User: The target is a DUF393 domain-containing protein from Chloroflexota.

Target sequence: MAKNKIVFYDHNCKICTCFAVWMSKRTNYWRFYPNDLQTVESLGFVIDQNTLATKIVVYDKKLFFGGIAILNIFAKSGGILGFLSKFFLLLKFLYPIYFLGYYLFSKNRSKFGFLIKYLNC

Starting minibinder: SPFSPEEQRRINRQLRGERELDAMAKDFARKLDAALAAFGRGDFDEAARIARENLGELAAFHEIQMRRAQ

A model of the two together, with the target as the first chain:
């Protein structure tokens, strides 16, 4: 039973779905699942709906959320982005910035539609 | 549940900590919006006051983040 290497993304969010597709092309490490309650519960997780609706959720031996989750996803993707992400994860004093940056990005998702073209979705 | 009792306790702790961080992030964002609005009105004393208050709360946010990283 695969209970690790899991990413829950909002499949109703176009940029979020695009990210999942794009990252799936970069690495085979992660299993990407839509974040609907039925799917999340089928994998054995009990996560409040507000957390699922507002941020990306990653499980790999423990939970990661938002900006820290994004860095952890990239850390397993290899290349320059993988190296930089591992480095930024060592800089613990910057974690509040990563969290707040993701929070502000998430609240303003509609303003980042141009990223869909960049990610070739 | 595919999780051991220890794993489930860790998951529950992480979810509680994340809810605390969300509450602080909402407050931070609200104060930022208020400061930007005051700046846009030309009320620079009010904008500066809000910004100083927001900075004063950063240490608490960092402490919660460090607990989450463990």
């Amino acid at each position: 039973m695969a209970k690790n290497k899991i990413v829950f993304y909002d499949h109703n969010c176009k940029i979020c779905t695009c990210f999942a597709v794009w990252m799936s092309k970069r690495t085979n490490y992660w299993r990407f699942y839509p974040n609907d309650l039925q799917t999340v519960e089928s994998l054995g997780f009990v996560i409040d709906q507000n957390t699922l609706a507002t941020k990306i959720v990653v499980y790999d031996k423990k939970l990661f959320f938002g900006g820290i989750a994004i860095l952890n996803i990239f850390a397993k993707s290899g290349g320059i982005l993988g190296f930089l992400s591992k480095f930024f994860l060592l800089l613990k004093f910057l974690y509040p910035i990563y969290f707040l940056g993701y929070y502000l990005f998430s609240k303003n998702r509609s303003k980042f539609g141009f990223l869909i073209k960049y990610l070739n979705c | 549940s595919p999780f051991s009792p220890e794993e489930q306790r860790r998951i529950n702790r992480q979810l509680r900590g994340e809810r605390e961080l969300d509450a602080m992030a909402k407050d931070f964002a609200r104060k930022l919006d208020a400061a930007l609005a005051a700046f846009g009105r030309g009320d620079f004393d009010e904008a500066a006051r809000i910004a100083r208050e927001n900075l004063g709360e950063l240490a608490a946010f960092h402490e919660i983040q460090m607990r989450r990283a463990q």

All structures and outcomes here are computational predictions of the interface, not measurements.

In the binder's first helix, K26 rests against target Y103. How would binding shift with K26→T?

Reply: It is predicted to stay about the same, so the start remains the working design. Threonine only grazes target Y103, suggesting that the lysine's contact contributes little.

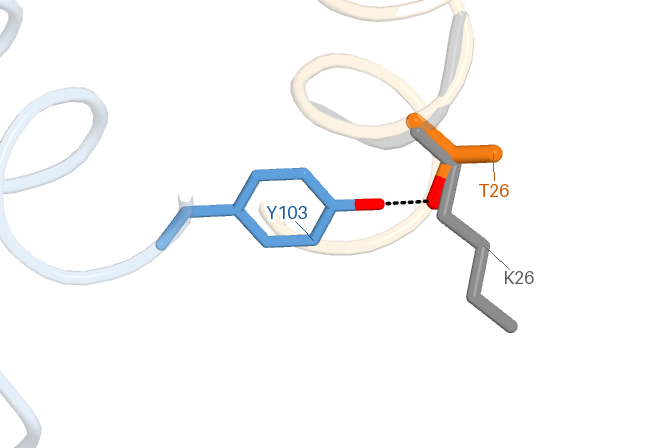
K26→T beside target Y103, with the old side chain gray, the new one orange and target residues blue. Throughout, dashed lines are the polar contacts of just the one model drawn; a bond that most other predictions lack is treated as absent in the text.

User: In the second helix, binder Q65 touches target Y95 and P96 and hydrogen-bonds to the Y95 backbone. Does Q65→H give the target a stronger partner?

Reply: No, the prediction is an equivalent one, and Q65 stays. Histidine loses the hydrogen bond but adds target F99 to its contacts, while binder H62 leaves target F93. Gains and losses may cancel.

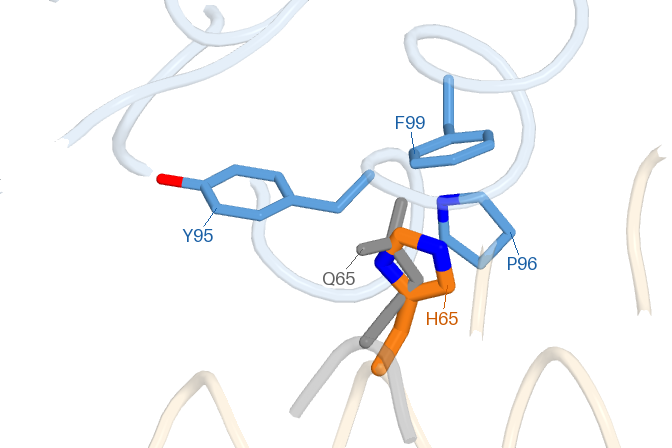
Q65→H with target Y95, P96 and F99.

User: Binder Q14 lies against target K62 and L63, hydrogen-bonding to the L63 backbone. Binder E18 forms a salt bridge with target K55 and touches F65 and F99. Is Q14→M + E18→M a stronger or weaker binder?

Reply: Far weaker, by prediction. The variant has no reliable placement on the target. Methionine can supply neither polar interaction, a plausible cause, though this step cannot divide the blame.

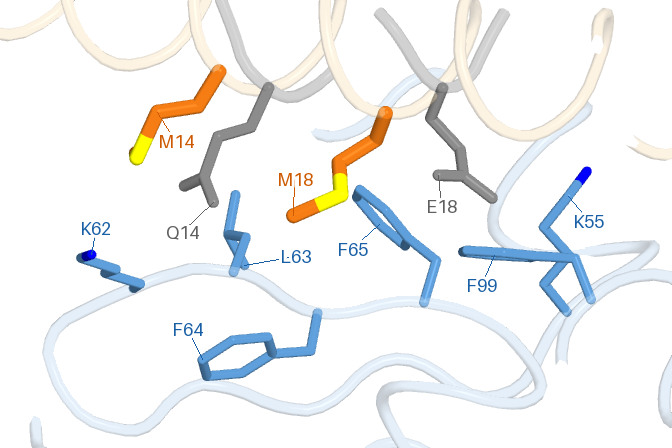
Q14→M + E18→M with target K55, K62, L63, F65 and F99.

User: Binder H62 contacts target F93 and P96, while the terminal Q70 has no steady partner. Does H62→V + Q70→Y weaken binding?

Reply: No, predicted binding looks unaffected, and the working design stands. V62 holds only target P96, Y70 finds no lasting contact, and binder M66 leaves target K92. The lost contacts seem dispensable in this combination.

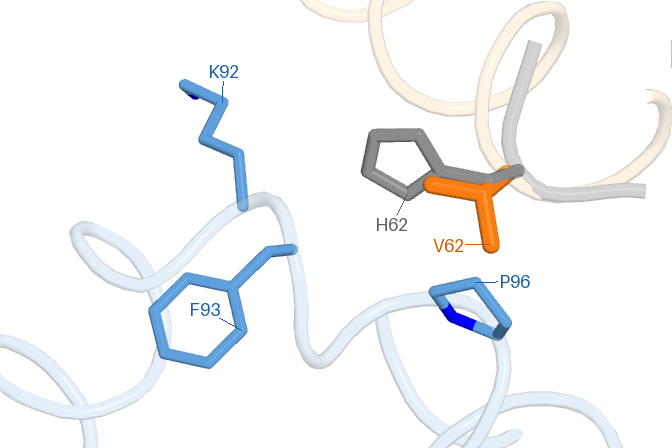
H62→V with target K92, F93 and P96.

User: Binder Q14 bonds to the target's L63 backbone, and binder M66 leans on target K92. With Q14→I + M66→Y, would the complex be more or less stable?

Reply: Much less stable, as modelled. I14 touches target F65 instead, and Y66 has no steady contact. Binder R10, I11 and L15 also lose contacts with target K61, Y59 and L63, respectively. Isoleucine's side chain cannot hydrogen-bond, which may unseat this stretch of helix, although Y66 could contribute.

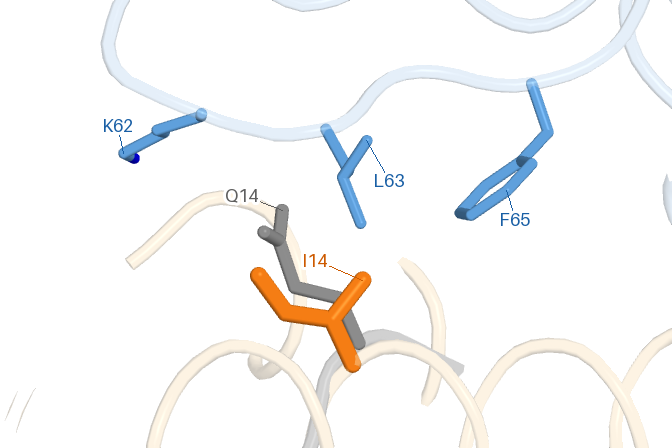
Q14→I with target K62, L63 and F65.

User: Returning to binder K26, against target Y103, how would binding shift with K26→A?

Reply: No real shift is expected, so K26 stays. Alanine scarcely reaches target Y103, and binder Q65 stops packing against target Y95. Again, the long lysine appears unnecessary.

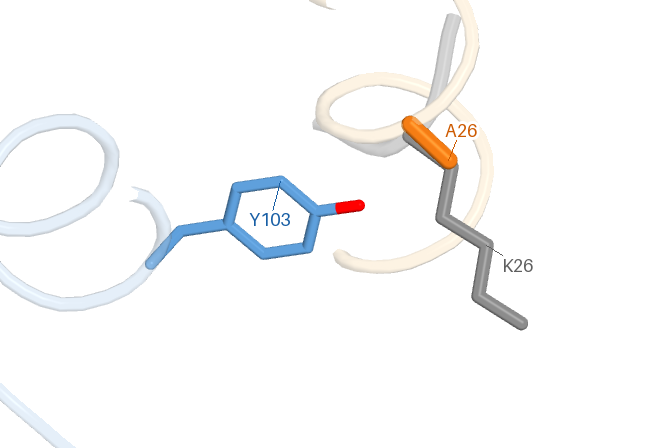
K26→A beside target Y103.

User: Would H62→L, replacing the histidine against target F93 and P96, give the target a stronger partner?

Reply: No, a weaker one is predicted. Leucine keeps only target P96, while binder Q65 and M66 lose their packing against target Y95 and K92. Each of those losses was tolerated in an earlier step, so no single one explains the decline.

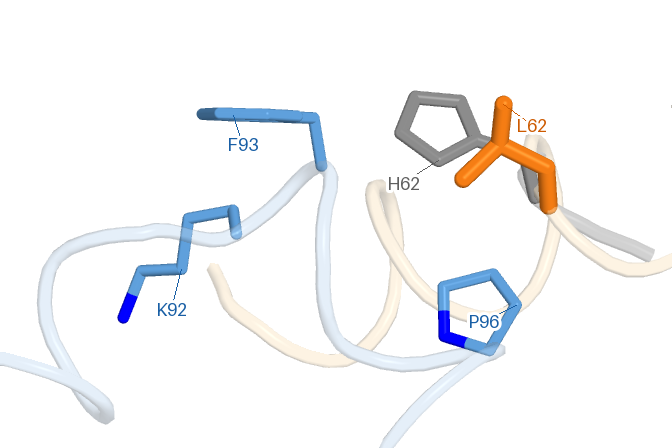
H62→L with target K92, F93 and P96.

User: Binder E18 pairs with target K55 and touches F65 and F99, while binder F61 covers target P96, F99 and L100. Is E18→Q + F61→M stronger or weaker than the working design?

Reply: Stronger in the prediction, and it becomes the working design. Q18 still touches target K55 and F65 but loses the salt bridge and F99. M61 keeps the ring's partners, and binder L58 now reaches target I97. Flexible methionine may fit this hydrophobic patch better, but this step isolates neither replacement.

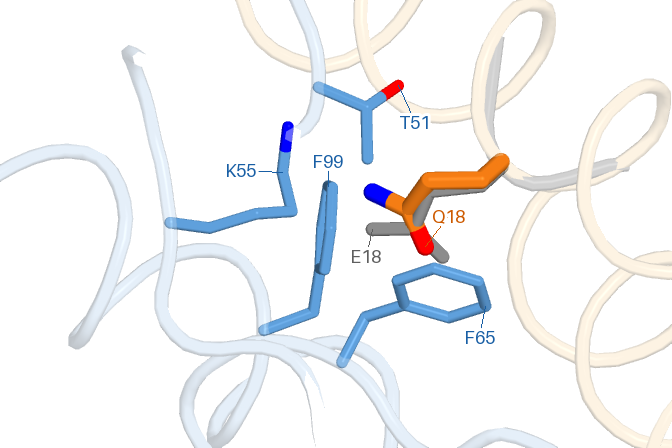
E18→Q with target T51, K55, F65 and F99.

User: In the binder's opening loop, P2 touches target G44, and its backbone hydrogen-bonds to target K3. Does P2→Y weaken binding?

Reply: Yes, it is predicted to. Tyrosine merely brushes target M1, K3, L43 and G44, and the hydrogen bond disappears. Proline's rigidity may hold the loop in position.

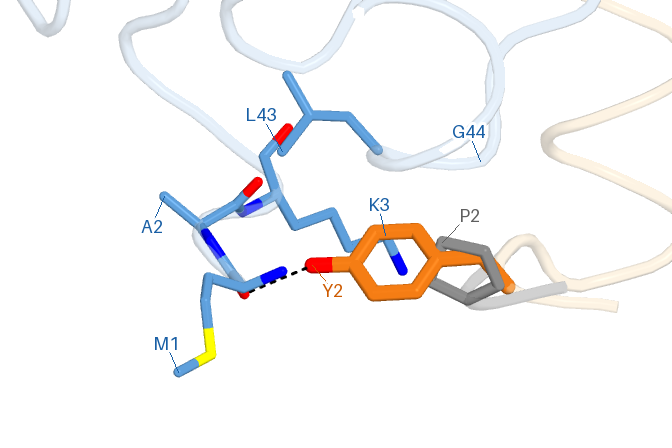
P2→Y with target M1, K3, L43 and G44.

User: Binder K26 now only grazes target Y103. With K26→P, would the complex be more or less stable?

Reply: More stable, as computed, so P26 joins the working design. It too hardly meets target Y103, while binder R19 gains packing against target D48. Proline usually disrupts helices and might subtly reshape this one, but its own contacts do not explain the gain.

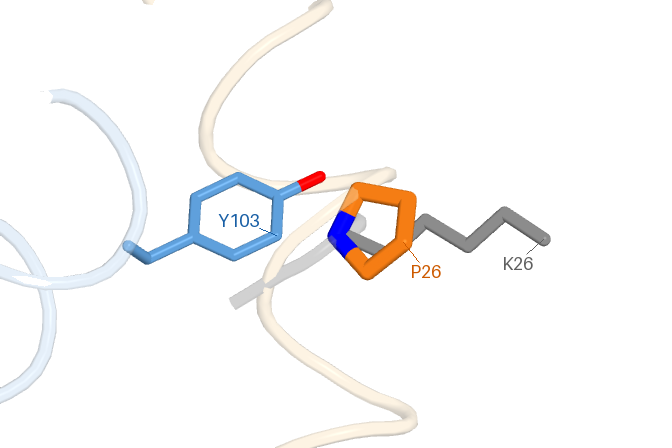
K26→P beside target Y103.

User: Binder F3 nestles among target K3, F45 and Y59. How would binding shift with F3→Q?

Reply: It is expected to weaken. Glutamine only skims target N4, binder P2 loses both its contacts, and binder E7 loses its salt bridge to target K3. New contacts, from binder E7 to target Y59 and binder Q14 to target F65, apparently cannot compensate. The aromatic ring probably anchors the loop.

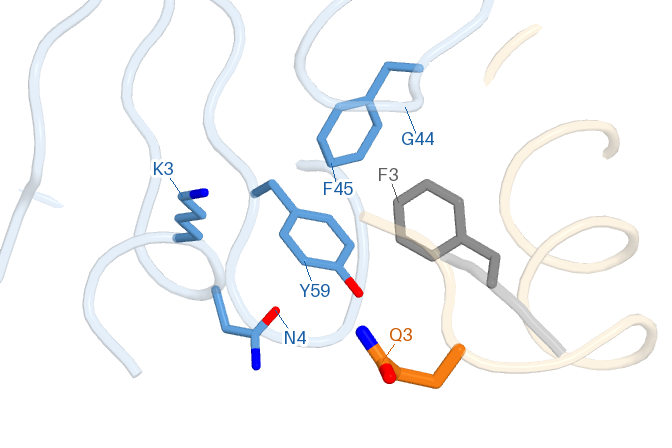
F3→Q with target K3, N4, F45 and Y59.

User: Binder R19 forms a salt bridge with target D48, and binder L21 touches target F99. Does R19→M + L21→V make a stronger partner?

Reply: No, a weaker one, by prediction. M19 hardly reaches target D48, V21 retains target F99, and binder Q65 loses its bond to the target's Y95 backbone. Losing the charge pair is a likely cause, though valine may share responsibility.

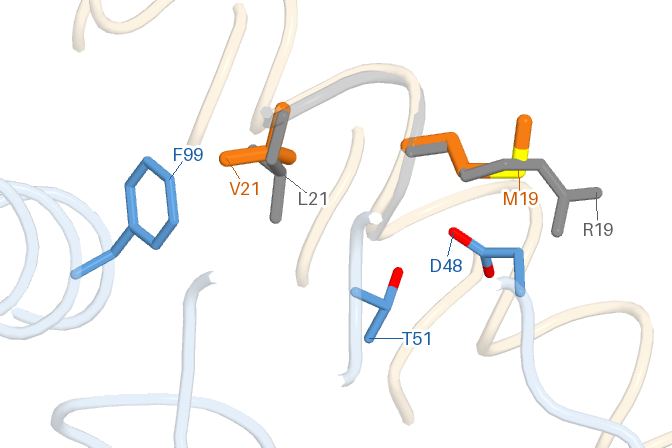
R19→M + L21→V with target D48, T51 and F99.

User: Binder Q14 still contacts target K62 and bonds to the L63 backbone. Is Q14→F alone a stronger or weaker binder?

Reply: Far weaker, according to the prediction, with no dependable bound arrangement. As in the other replacements here, a hydrophobic side chain displaces the amide, suggesting that its hydrogen bond helps position the binder.

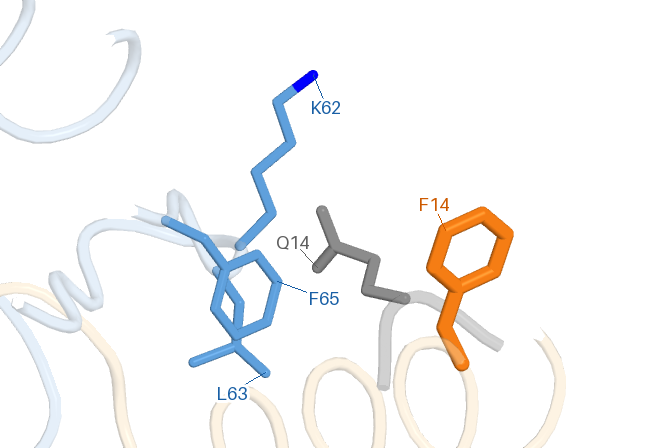
Q14→F laid onto the earlier design's pose, with target K62, L63 and F65.

User: Near the end of the second helix, binder R68 currently has no steady target contact. Does R68→M weaken binding?

Reply: No, it strengthens predicted binding, and M68 enters the working design. Methionine settles against target F65, whose ring probably suits an uncharged, hydrophobic neighbour.

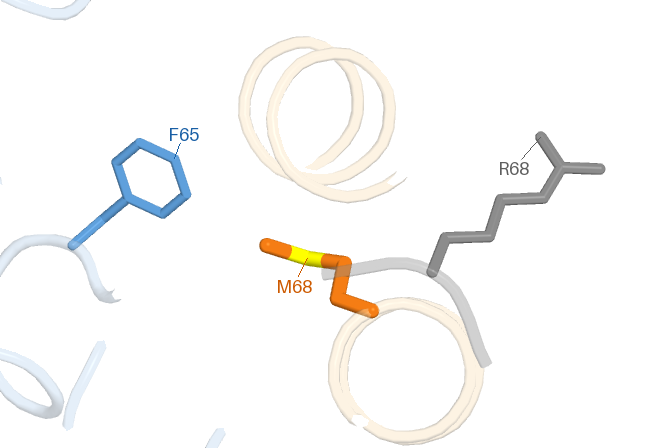
R68→M beside target F65.

User: Binder L15 sits against target I47, L63 and F65. With L15→Q, would the complex be more or less stable?

Reply: About equally stable in the model, so L15 stays. Glutamine gives up target F65, keeps I47 and L63, and hydrogen-bonds to the target backbone at V46 and D48. Those bonds may offset the lost hydrophobic contact.

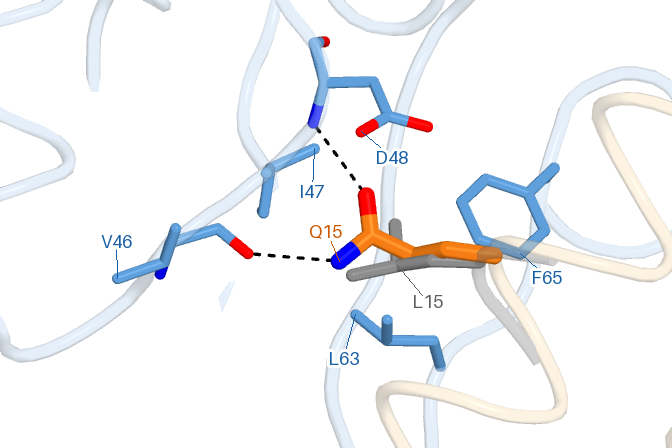
L15→Q with target V46, I47, D48, L63 and F65.

User: Binder Q18 touches target K55 and F65. How would binding shift with the reversal Q18→E?

Reply: It is predicted to hold level, and Q18 stays. Glutamate recovers the salt bridge to target K55 and the contact with F99, without evident benefit. This points to M61 as the source of the earlier paired gain, although the design has since changed elsewhere.

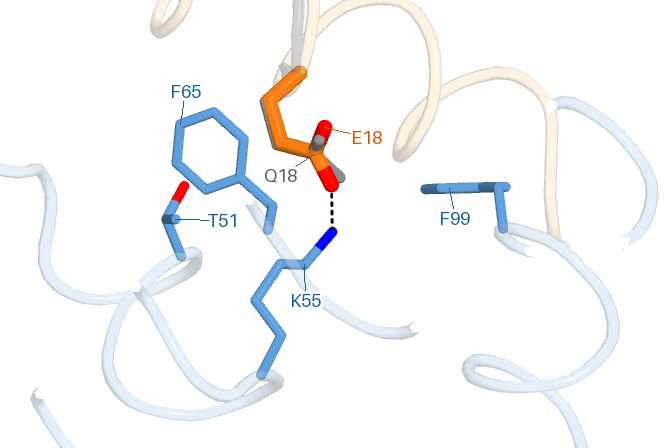
Q18→E with target T51, K55, F65 and F99.

User: In the second helix, binder L58 touches target I97. Does L58→V give the target a stronger partner?

Reply: No, a weaker one is expected. Valine contacts target P96 instead. The shorter, branched side chain probably cannot fill the space beside target I97.

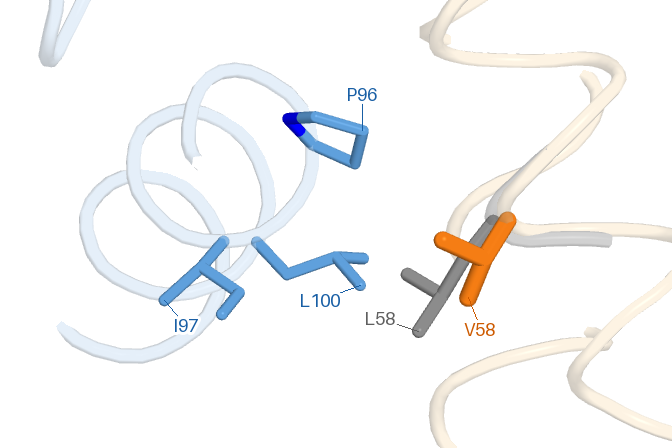
L58→V with target P96, I97 and L100.

User: Binder L58 meets target I97, and binder M61 spans target P96, F99 and L100. Is L58→F + M61→F stronger or weaker than the working design?

Reply: Weaker, as modelled. F58 touches target P96 and I97, F61 keeps P96 and F99 but misses L100, and binder A29 gains target Y103. Two rigid rings may crowd this patch, though neither can be blamed alone.

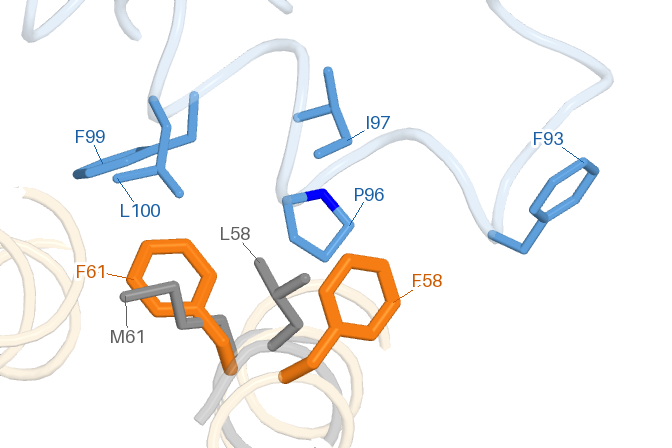
L58→F + M61→F with target P96, I97, F99 and L100.

User: Binder D22 forms a salt bridge with target K55, while binder A29 just brushes target Y103 and L104. Does D22→E + A29→W weaken binding?

Reply: Yes, predicted binding weakens. E22 keeps the bridge and adds a hydrogen bond to target T51. W29 lies against target L100, Y103 and L104 and bonds to the L100 backbone, while binder Q18 leaves target K55. The added contacts do not explain the decline, though the extra bulk might strain the fit.

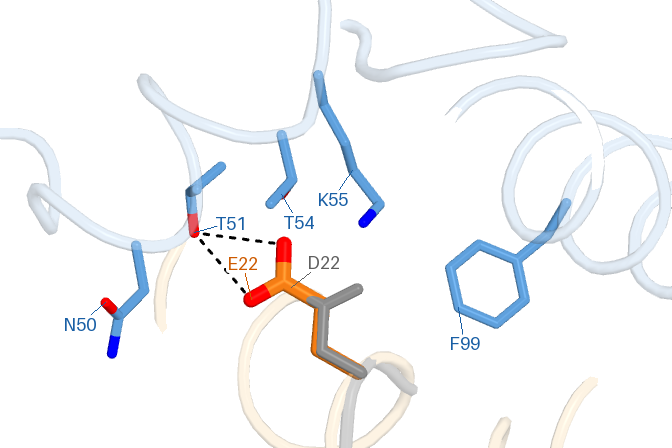
D22→E with target N50, T51, T54, K55 and F99.

User: Which design is best overall?

Reply: The one carrying E18→Q + K26→P + F61→M + R68→M. It is predicted to bind far better than the start, with a confidently modelled interface.

Its sequence: SPFSPEEQRRINRQLRGQRELDAMAPDFARKLDAALAAFGRGDFDEAARIARENLGELAAMHEIQMRMAQ

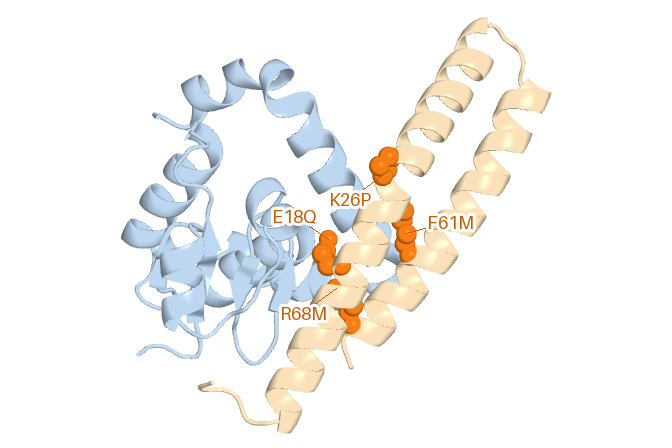
The whole final complex, with the target pale blue, the binder pale orange and side chains that differ from the start as orange spheres.

User: What does this target want from a binder?

Reply: Most clearly, the predictions favor glutamine at binder position 14, bonded to the target's strand backbone at L63. Every variant with a hydrophobic residue there fares far worse. In the opening loop, they favor rigid P2 and aromatic F3 against target K3, G44, F45 and Y59.

On the binder's second helix, they favor flexible hydrophobic side chains: L58 and M61 over target P96, I97, F99 and L100, and M68 against target F65. Binder P26 is also favored, for unclear reasons. Binder R19 and D22 complement the charges of target D48 and K55 and seem worth keeping, though neither is replaced alone.

Binder position 15 accepts leucine or glutamine, 18 glutamine or glutamate, and 65 glutamine or histidine. The predictions argue against valine at 58, paired phenylalanines at 58 and 61, leucine at 62, and enlarging 22 and 29 together, even though that adds contacts.